# Shaping a minibinder for a bacterial DUF4406 protein

The starting design is a helical minibinder of 89 residues, set against a bacterial DUF4406 domain-containing protein.

Target sequence: MKIYIAGKITKCLNFKAKFGAAEEKLCAEGHIVMNPAVLPGRFDFDDYMHICYAMIDVCDAVYFLDNWQDSRGAKLEMEYSIASGKMVLFEAMQAENLGNMMI

Starting binder: NKEKIFGLAVATFYLFAGGKQGAKVLLNAGIAKDFTPEEKKRYKEIAEEMSKKFTKELKEKIKNPNFTYDDANEAWKEKRKEFIEKVKQ

Folding the sequences together gives this model.
Amino acid sequence: MKIYIAGKITKCLNFKAKFGAAEEKLCAEGHIVMNPAVLPGRFDFDDYMHICYAMIDVCDAVYFLDNWQDSRGAKLEMEYSIASGKMVLFEAMQAENLGNMMI
Amino acid sequence: NKEKIFGLAVATFYLFAGGKQGAKVLLNAGIAKDFTPEEKKRYKEIAEEMSKKFTKELKEKIKNPNFTYDDANEAWKEKRKEFIEKVKQ
Repeated sequence: MKIYIAGKITKCLNFKAKFGAAEEKLCAEGHIVMNPAVLPGRFDFDDYMHICYAMIDVCDAVYFLDNWQDSRGAKLEMEYSIASGKMVLFEAMQAENLGNMMI
Repeated sequence: NKEKIFGLAVATFYLFAGGKQGAKVLLNAGIAKDFTPEEKKRYKEIAEEMSKKFTKELKEKIKNPNFTYDDANEAWKEKRKEFIEKVKQ
């Protein structure tokens, strides 16, 4: 599949390593990986989200790192992924955290 | 790892069908009705029933040694279509 990686970048000192490790794992499983951690820093939030939504649009699935709920951007990408009919994947499945999204 | 793929596909379906964002999408499209207590209960019952059926169907599909992420993606998209049709009824 084509897979976008979603997780915490802002105020996350090791984000490149976390996204890189996920990319290596998903590539080893035979996926094509879209890694937004390679984007230049210091985009404003709206421009960054516009670019990332375009990346998600071309993917089949979005892979959420275990820190995704601490990120405003990743939470918006969860909403966008569900609305856009993308398969949702998790680095770590956390039932308590998923409960906040349920009716 | 077919069990991991299985769990992710079921979770994807349930996040859509039983989730606030999936419900919002269907409300905005005119597919779901405004959530009175009765409509919310009906919606949740359909989501739960279809999640159980999807789980059972996927358990049979993953017995195929060639079951892939692409097969899971196709299966969940088909189940999403069935859910939308059930909500319309």

The binder's helix 1 lies along the target strand running from M87 to F90. The turn into helix 2, together with helix 3, holds the end of the target chain, N100 to I103. Helix 2 also meets target E79, I82 and A83, while helix 4 rests on target M1, H31, G85 and M87.

All structures and binding effects here are computed, and none is measured. Each design adds one mutation to the reference, the best binder so far, which is initially the starting design.

## 1. K44→R

Binder K44, in helix 3, rests against target I103. With arginine here, is the binder predicted to become less sticky?

Yes, less sticky. The model cannot place this design reliably. Since the positive charge is kept, arginine's broader tip may be a poorer fit.

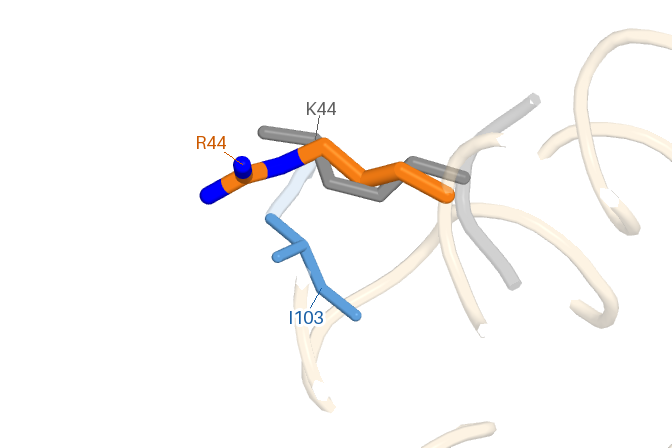
K44→R beside target I103, with the old side chain in gray, the new one in orange and the target in blue. The close-ups each come from a single predicted structure, whose polar contacts are dashed; the discussion ignores those that don't recur across predictions.

## 2. Y43→D

Binder Y43, also in helix 3, lies against target I103. Does aspartate impair predicted binding?

Yes, severely. No dependable pose emerges. A short, charged side chain probably cannot replace the ring as cover for a hydrophobic isoleucine.

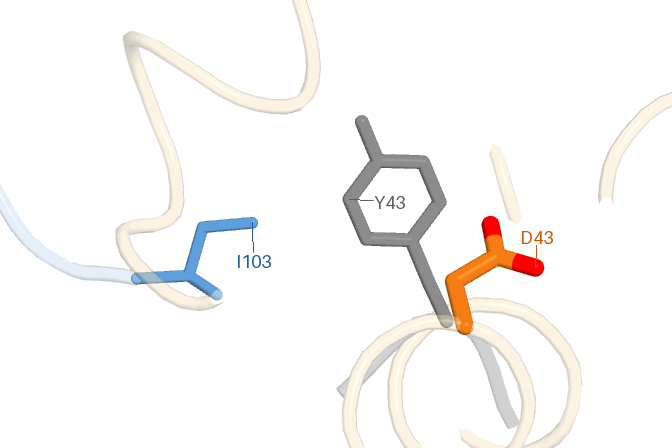
Y43→D near target I103, with the variant laid onto the earlier design's pose.

## 3. K77→Y

Binder K77, in helix 4, only grazes target G85. Is tyrosine likely to strengthen binding?

No, it probably weakens it greatly. The binder's placement becomes uncertain, and so faint an original contact does not explain why.

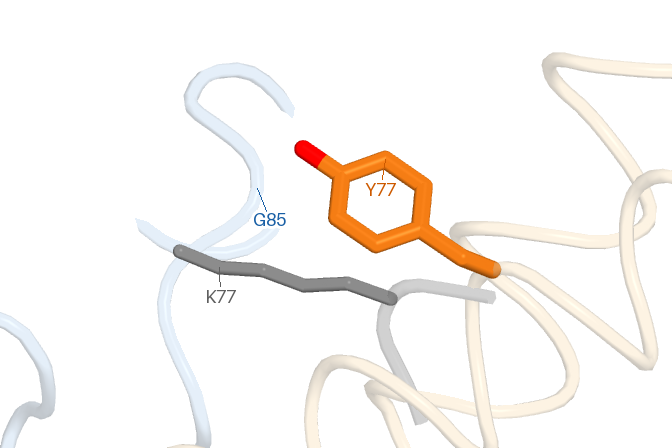
K77→Y near target G85, with the variant overlaid on the earlier pose.

## 4. G18→V

Binder G18 ends helix 1 and forms a backbone-to-backbone hydrogen bond with target I103. How would valine change the modelled engagement?

It weakens it sharply, leaving no trustworthy pose. Glycine can adopt backbone angles that strain other residues, and this bond may depend on that freedom.

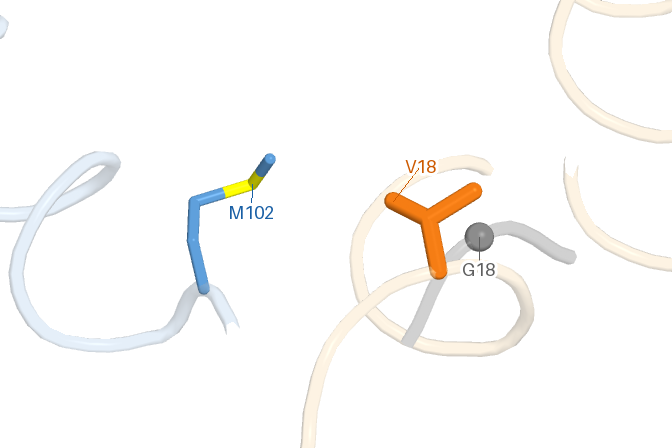
G18→V shown with target M102.

## 5. G19→V

Binder G19, in the turn between helices 1 and 2, brushes target M101, M102 and I103. Where does the valine design land relative to the reference?

Far below it in predicted binding. The model finds no settled arrangement. A side chain here may distort the turn or crowd the target's tail.

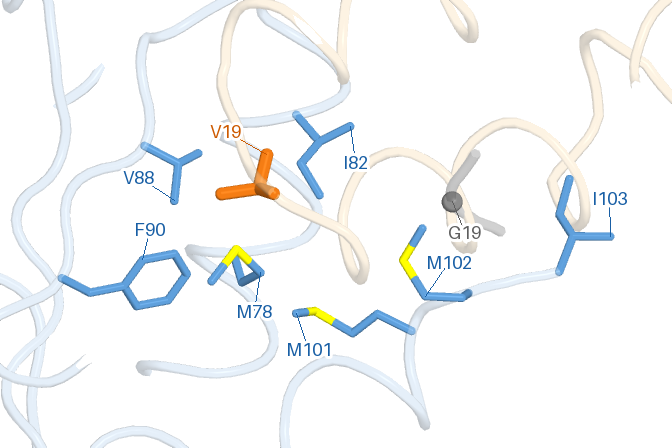
G19→V overlaid on the earlier pose, among target residues including I82, F90 and M101 to I103.

## 6. K20→E

Binder K20 opens helix 2. It hydrogen-bonds to the backbone of target N100, makes a backbone-to-backbone bond with target M101, and lies against M101 and M102. Does glutamate render the binder less effective in the prediction?

Yes, much less effective. The pose is no longer reliable. A carboxylate cannot donate a hydrogen bond to a backbone carbonyl as lysine can, which may loosen the hold on the tail.

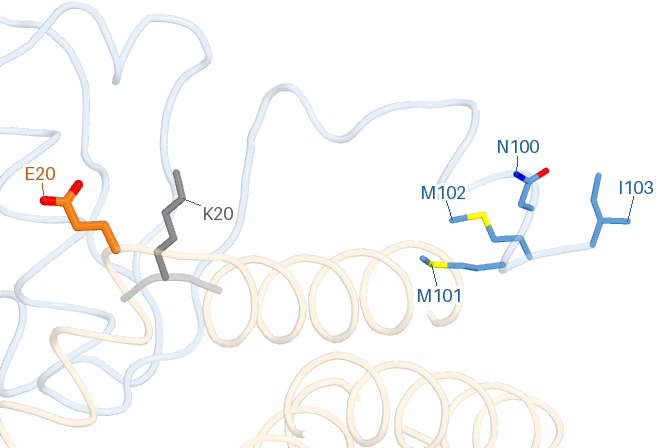
K20→E beside target N100, M101, M102 and I103.

## 7. Q21→E

Binder Q21, in helix 2, contacts target E79 and I82. With glutamate here, is the binder predicted to become less sticky?

No, it becomes stickier, and this design is the new reference. E21 keeps the contact with target I82 but puts a negative charge near target E79, so its own contacts do not explain the gain.

Changes elsewhere may contribute. Binder K44 gains a hydrogen bond to the backbone of target I103, binder L8 reaches target M1 and M87, and binder K4 no longer sits near the like charge of target K25.

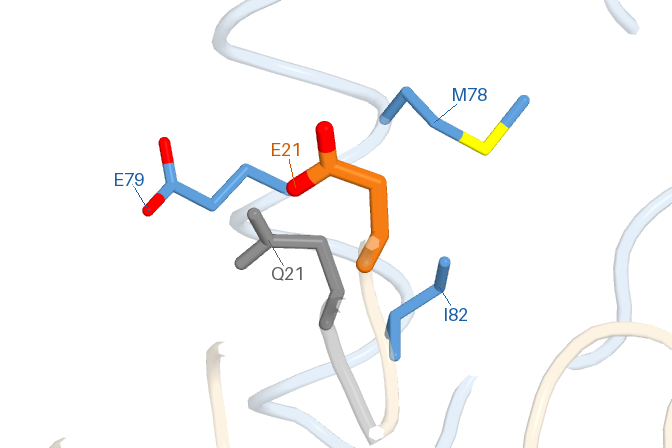
Q21→E with target M78, E79 and I82.

## 8. G19→S

The reference now carries E21, and its G19 still lightly touches target M101 to I103. Does serine impair predicted binding?

Yes, badly. The design has no dependable placement. Serine is small and polar yet fares poorly like valine, suggesting that the turn needs glycine itself.

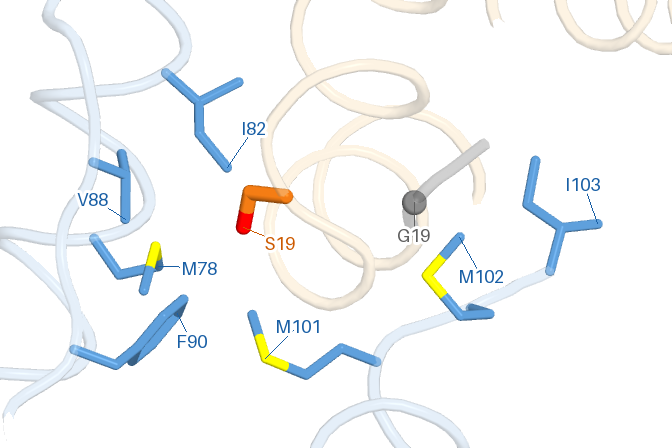
G19→S laid onto the earlier pose, among target residues including I82, F90 and M101 to I103.

## 9. G18→M

Binder G18 bonds through its backbone to target I103. Is methionine likely to strengthen binding?

No, it probably weakens it a great deal. The pose is again uncertain. Methionine is flexible and unbranched, so valine's branching is unlikely to be the whole problem at this position.

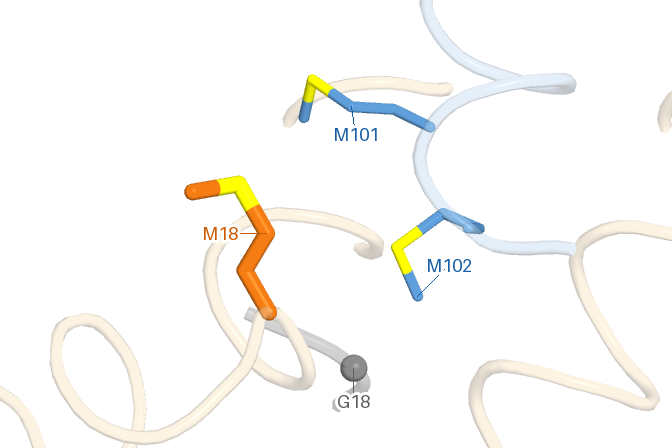
G18→M beside target M101 and M102.

## 10. T12→I

Binder T12, in helix 1, touches target M87 and hydrogen-bonds to the backbone of target V88. How would isoleucine change the modelled engagement?

It weakens it greatly, and no reliable pose is found. Isoleucine keeps threonine's branched shape but is larger and lacks the hydroxyl, probably leaving the strand's backbone without its partner.

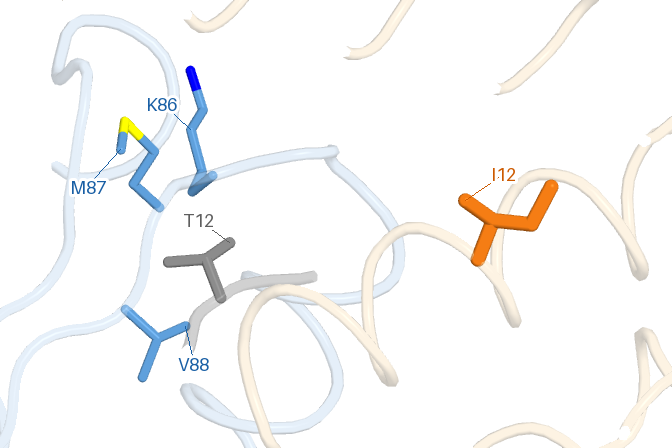
T12→I overlaid on the earlier pose, near target K86, M87 and V88.

## 11. Y43→M

Binder Y43 covers target I103. Where does a design with methionine here land relative to the reference?

Far below it in the prediction, with no clear placement. Since hydrophobic methionine falls short as well as aspartate, the ring's size and shape may matter, either against the target or within the binder's fold.

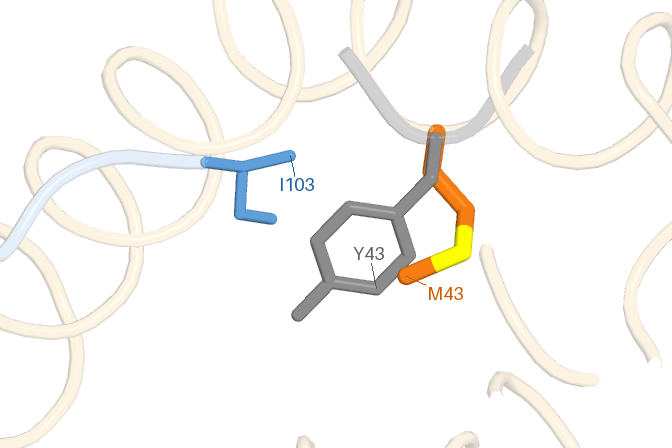
Y43→M near target I103, with the variant laid onto the earlier pose.

## 12. L8→Q

Binder L8, in helix 1, lies against target M1, M87 and L89. Does glutamine render the binder less effective in the prediction?

No, far more effective, and this design becomes the reference, carrying both Q8 and E21. Q8 leaves target M1 and M87, keeps L89 and adds a hydrogen bond to the backbone of target F90. Its amide probably satisfies a polar group on the strand that leucine cannot.

Binder Y69 also reaches target L89, and binder E21 settles against target E79. The gain comes despite the loss of salt bridges from binder K4 to target E29 and from binder K24 to target E79. Binder F16 also leaves target I82, and binder K4 returns near target K25.

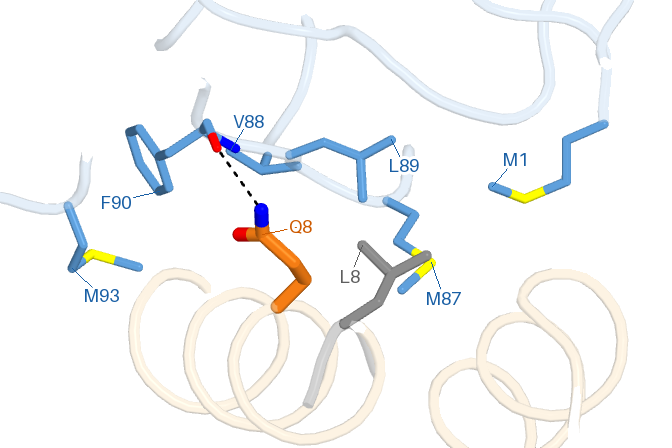
L8→Q with target M1, M87, V88, L89, F90 and M93.

## 13. K20→L

Binder K20 bonds to the backbones of target N100 and M101 and rests on M101 and M102. With leucine here, is the binder predicted to become less sticky?

Yes, much less sticky. L20 makes no lasting contact with the target, and binder A23 and K40 both lose target I103. Hydrophobic bulk apparently cannot stand in for lysine's reach and amino group.

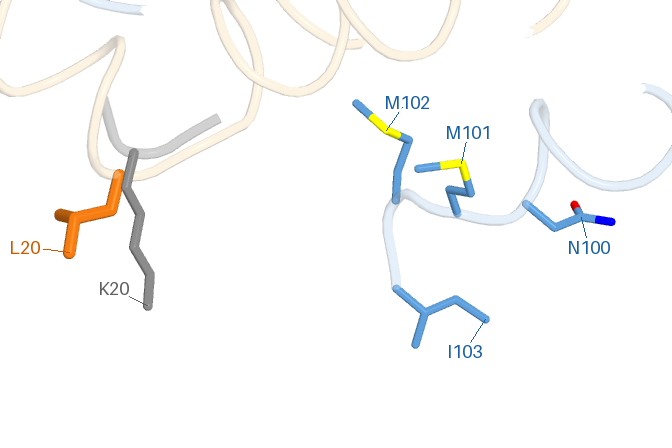
K20→L beside target N100 to I103.

## 14. G19→S

Binder G19 skims target M101 to I103, now in a reference that includes Q8. Does serine impair predicted binding in this setting?

Yes, severely. S19 settles against target M101, but binder K20 stops resting on M101 and M102, and binder K40 loses target I103. Binder Q8 gains target M93, and binder W76 bonds to the backbone of target G85, without making up the loss. The added side chain seems to disturb its neighbors' grip on the tail.

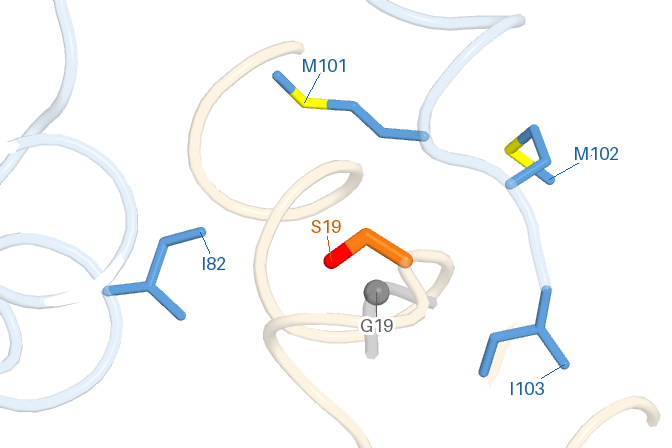
G19→S with target I82, M101, M102 and I103.

## 15. T12→I

Binder T12 still contacts target M87 and bonds to the backbone of target V88. With Q8 present, is isoleucine likely to strengthen binding?

No, it probably weakens it greatly. The model again cannot place the binder with confidence. Q8's bond farther along the strand appears to be no substitute for threonine's.

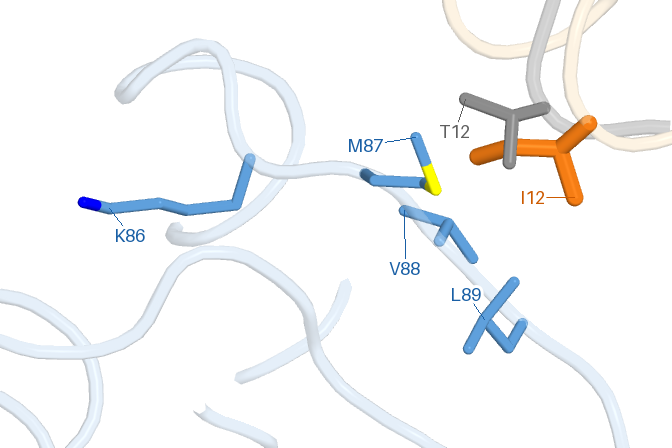
T12→I beside target K86, M87, V88 and L89.

## 16. Q8→M

Binder Q8 touches target L89 and hydrogen-bonds to the backbone of target F90. How would methionine change the modelled engagement?

It weakens it. M8 lies against target L89, F90 and M93, but the hydrogen bond is gone. With a side chain of similar length, wider nonpolar contact seems worth less than that bond.

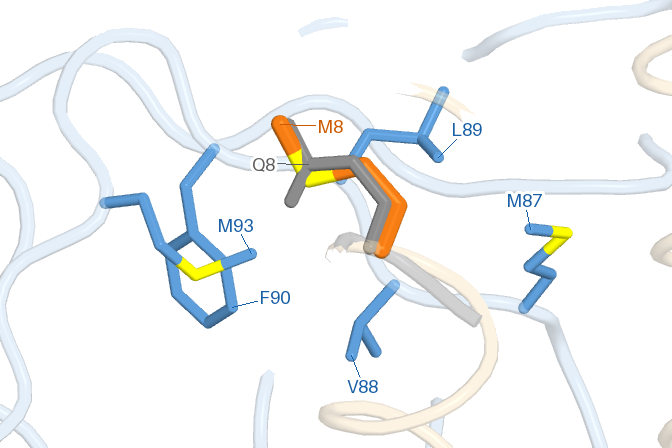
Q8→M with target M87 to F90 and M93.

## 17. Q8→V

The reference keeps Q8, with its contact to target L89 and bond to target F90. Where does a valine design land relative to it?

Below it in predicted binding. V8 touches target M87 and L89 but makes no bond to F90. Binder Y69 loses target L89, and binder N73 loses target M1.

The design trails even though binder K4 regains its salt bridge to target E29 and binder R80 bonds to the backbones of target I82 and A83. Leucine, methionine and valine all lack glutamine's amide, the likeliest common reason for their lower standing.

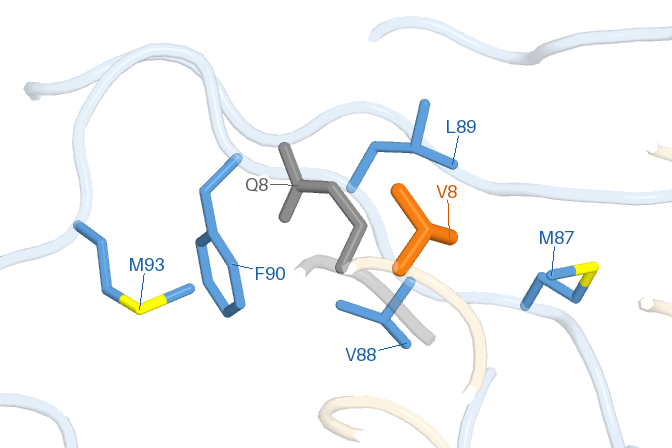
Q8→V with target M87 to F90 and M93.

## 18. K20→H

Binder K20 holds target N100 to M102. Does histidine render the binder less effective in the prediction?

Yes, far less effective. H20 has no stable target contact, binder L15 loses target L98, and binder A23 loses target I103. New contacts from binder F16 to target I82 and from binder W76 to the backbone of target G85 do not compensate. Histidine can donate a hydrogen bond, but probably lacks the reach to do so here.

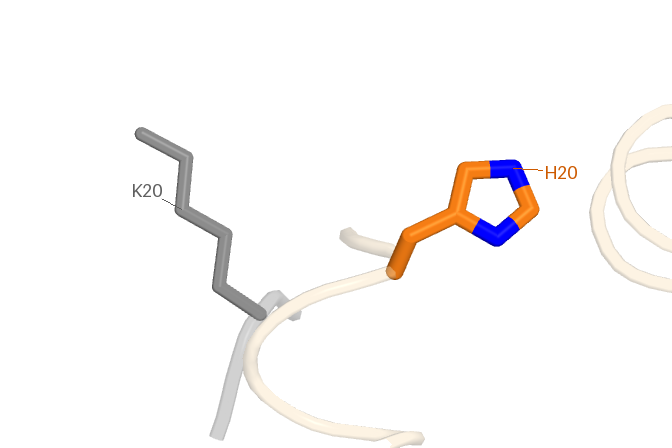
K20→H with the old binder laid onto the new pose and no target residue close enough to draw.

## 19. A17→V

Binder A17, near the end of helix 1, has no regular contact with the target. With valine here, is the binder predicted to become less sticky?

Yes, much less sticky. V17 stays clear of the target too, but binder K20 loses its backbone bond to target M101 and stops resting on M101 and M102. Binder F16 gains target I82, and binder W76 bonds to the backbone of target G85. The harm is probably indirect, with the branched side chain shifting the turn that positions K20.

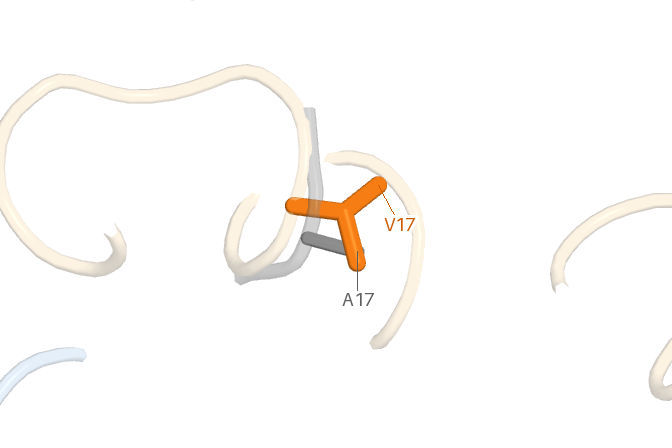
A17→V, with no target residue near enough to be drawn.

## What this target wants from a binder

The best design is design 12, which carries Q21→E and L8→Q. Its predicted binding is far better than that of the starting design, and its interface is modelled with confidence.

Final binder: NKEKIFGQAVATFYLFAGGKEGAKVLLNAGIAKDFTPEEKKRYKEIAEEMSKKFTKELKEKIKNPNFTYDDANEAWKEKRKEFIEKVKQ

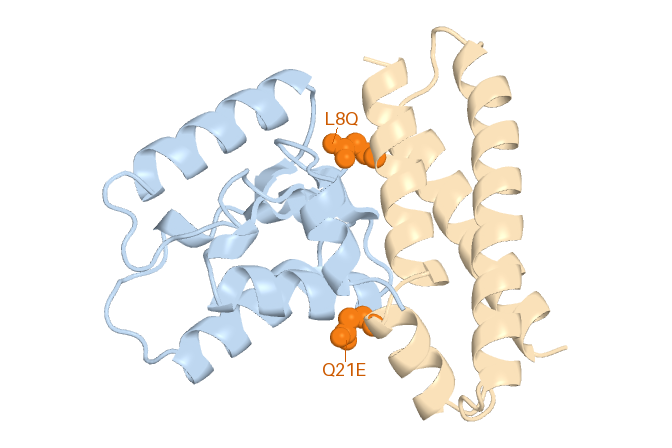
The whole final complex, with the target in pale blue, the binder in pale orange and the side chains that differ from the start as orange spheres.

Along the target strand, the predictions favor polar side chains that can bond to the backbone: binder Q8 for target F90 and binder T12 for target V88. Every nonpolar alternative tried at these positions does worse. Nearby, binder L15 supplies hydrophobic contact with target V88, F90, L98 and M101, and binder Y69 and W76 add aromatic cover, though none of these is tested by mutation.

At the target's tail, the predictions favor a compact turn, with alanine at binder position 17, glycines at 18 and 19, and a long, hydrogen-bond-donating lysine at 20. They also favor binder Y43 and K44 against target I103. Elsewhere, binder E21 and K77 are preferred over the alternatives tried, for reasons the contacts leave unclear.

The changes to avoid, by these predictions, are adding bulk in the turn, replacing K20, removing the ring of Y43, and trading a hydrogen bond to the target's backbone for more nonpolar contact.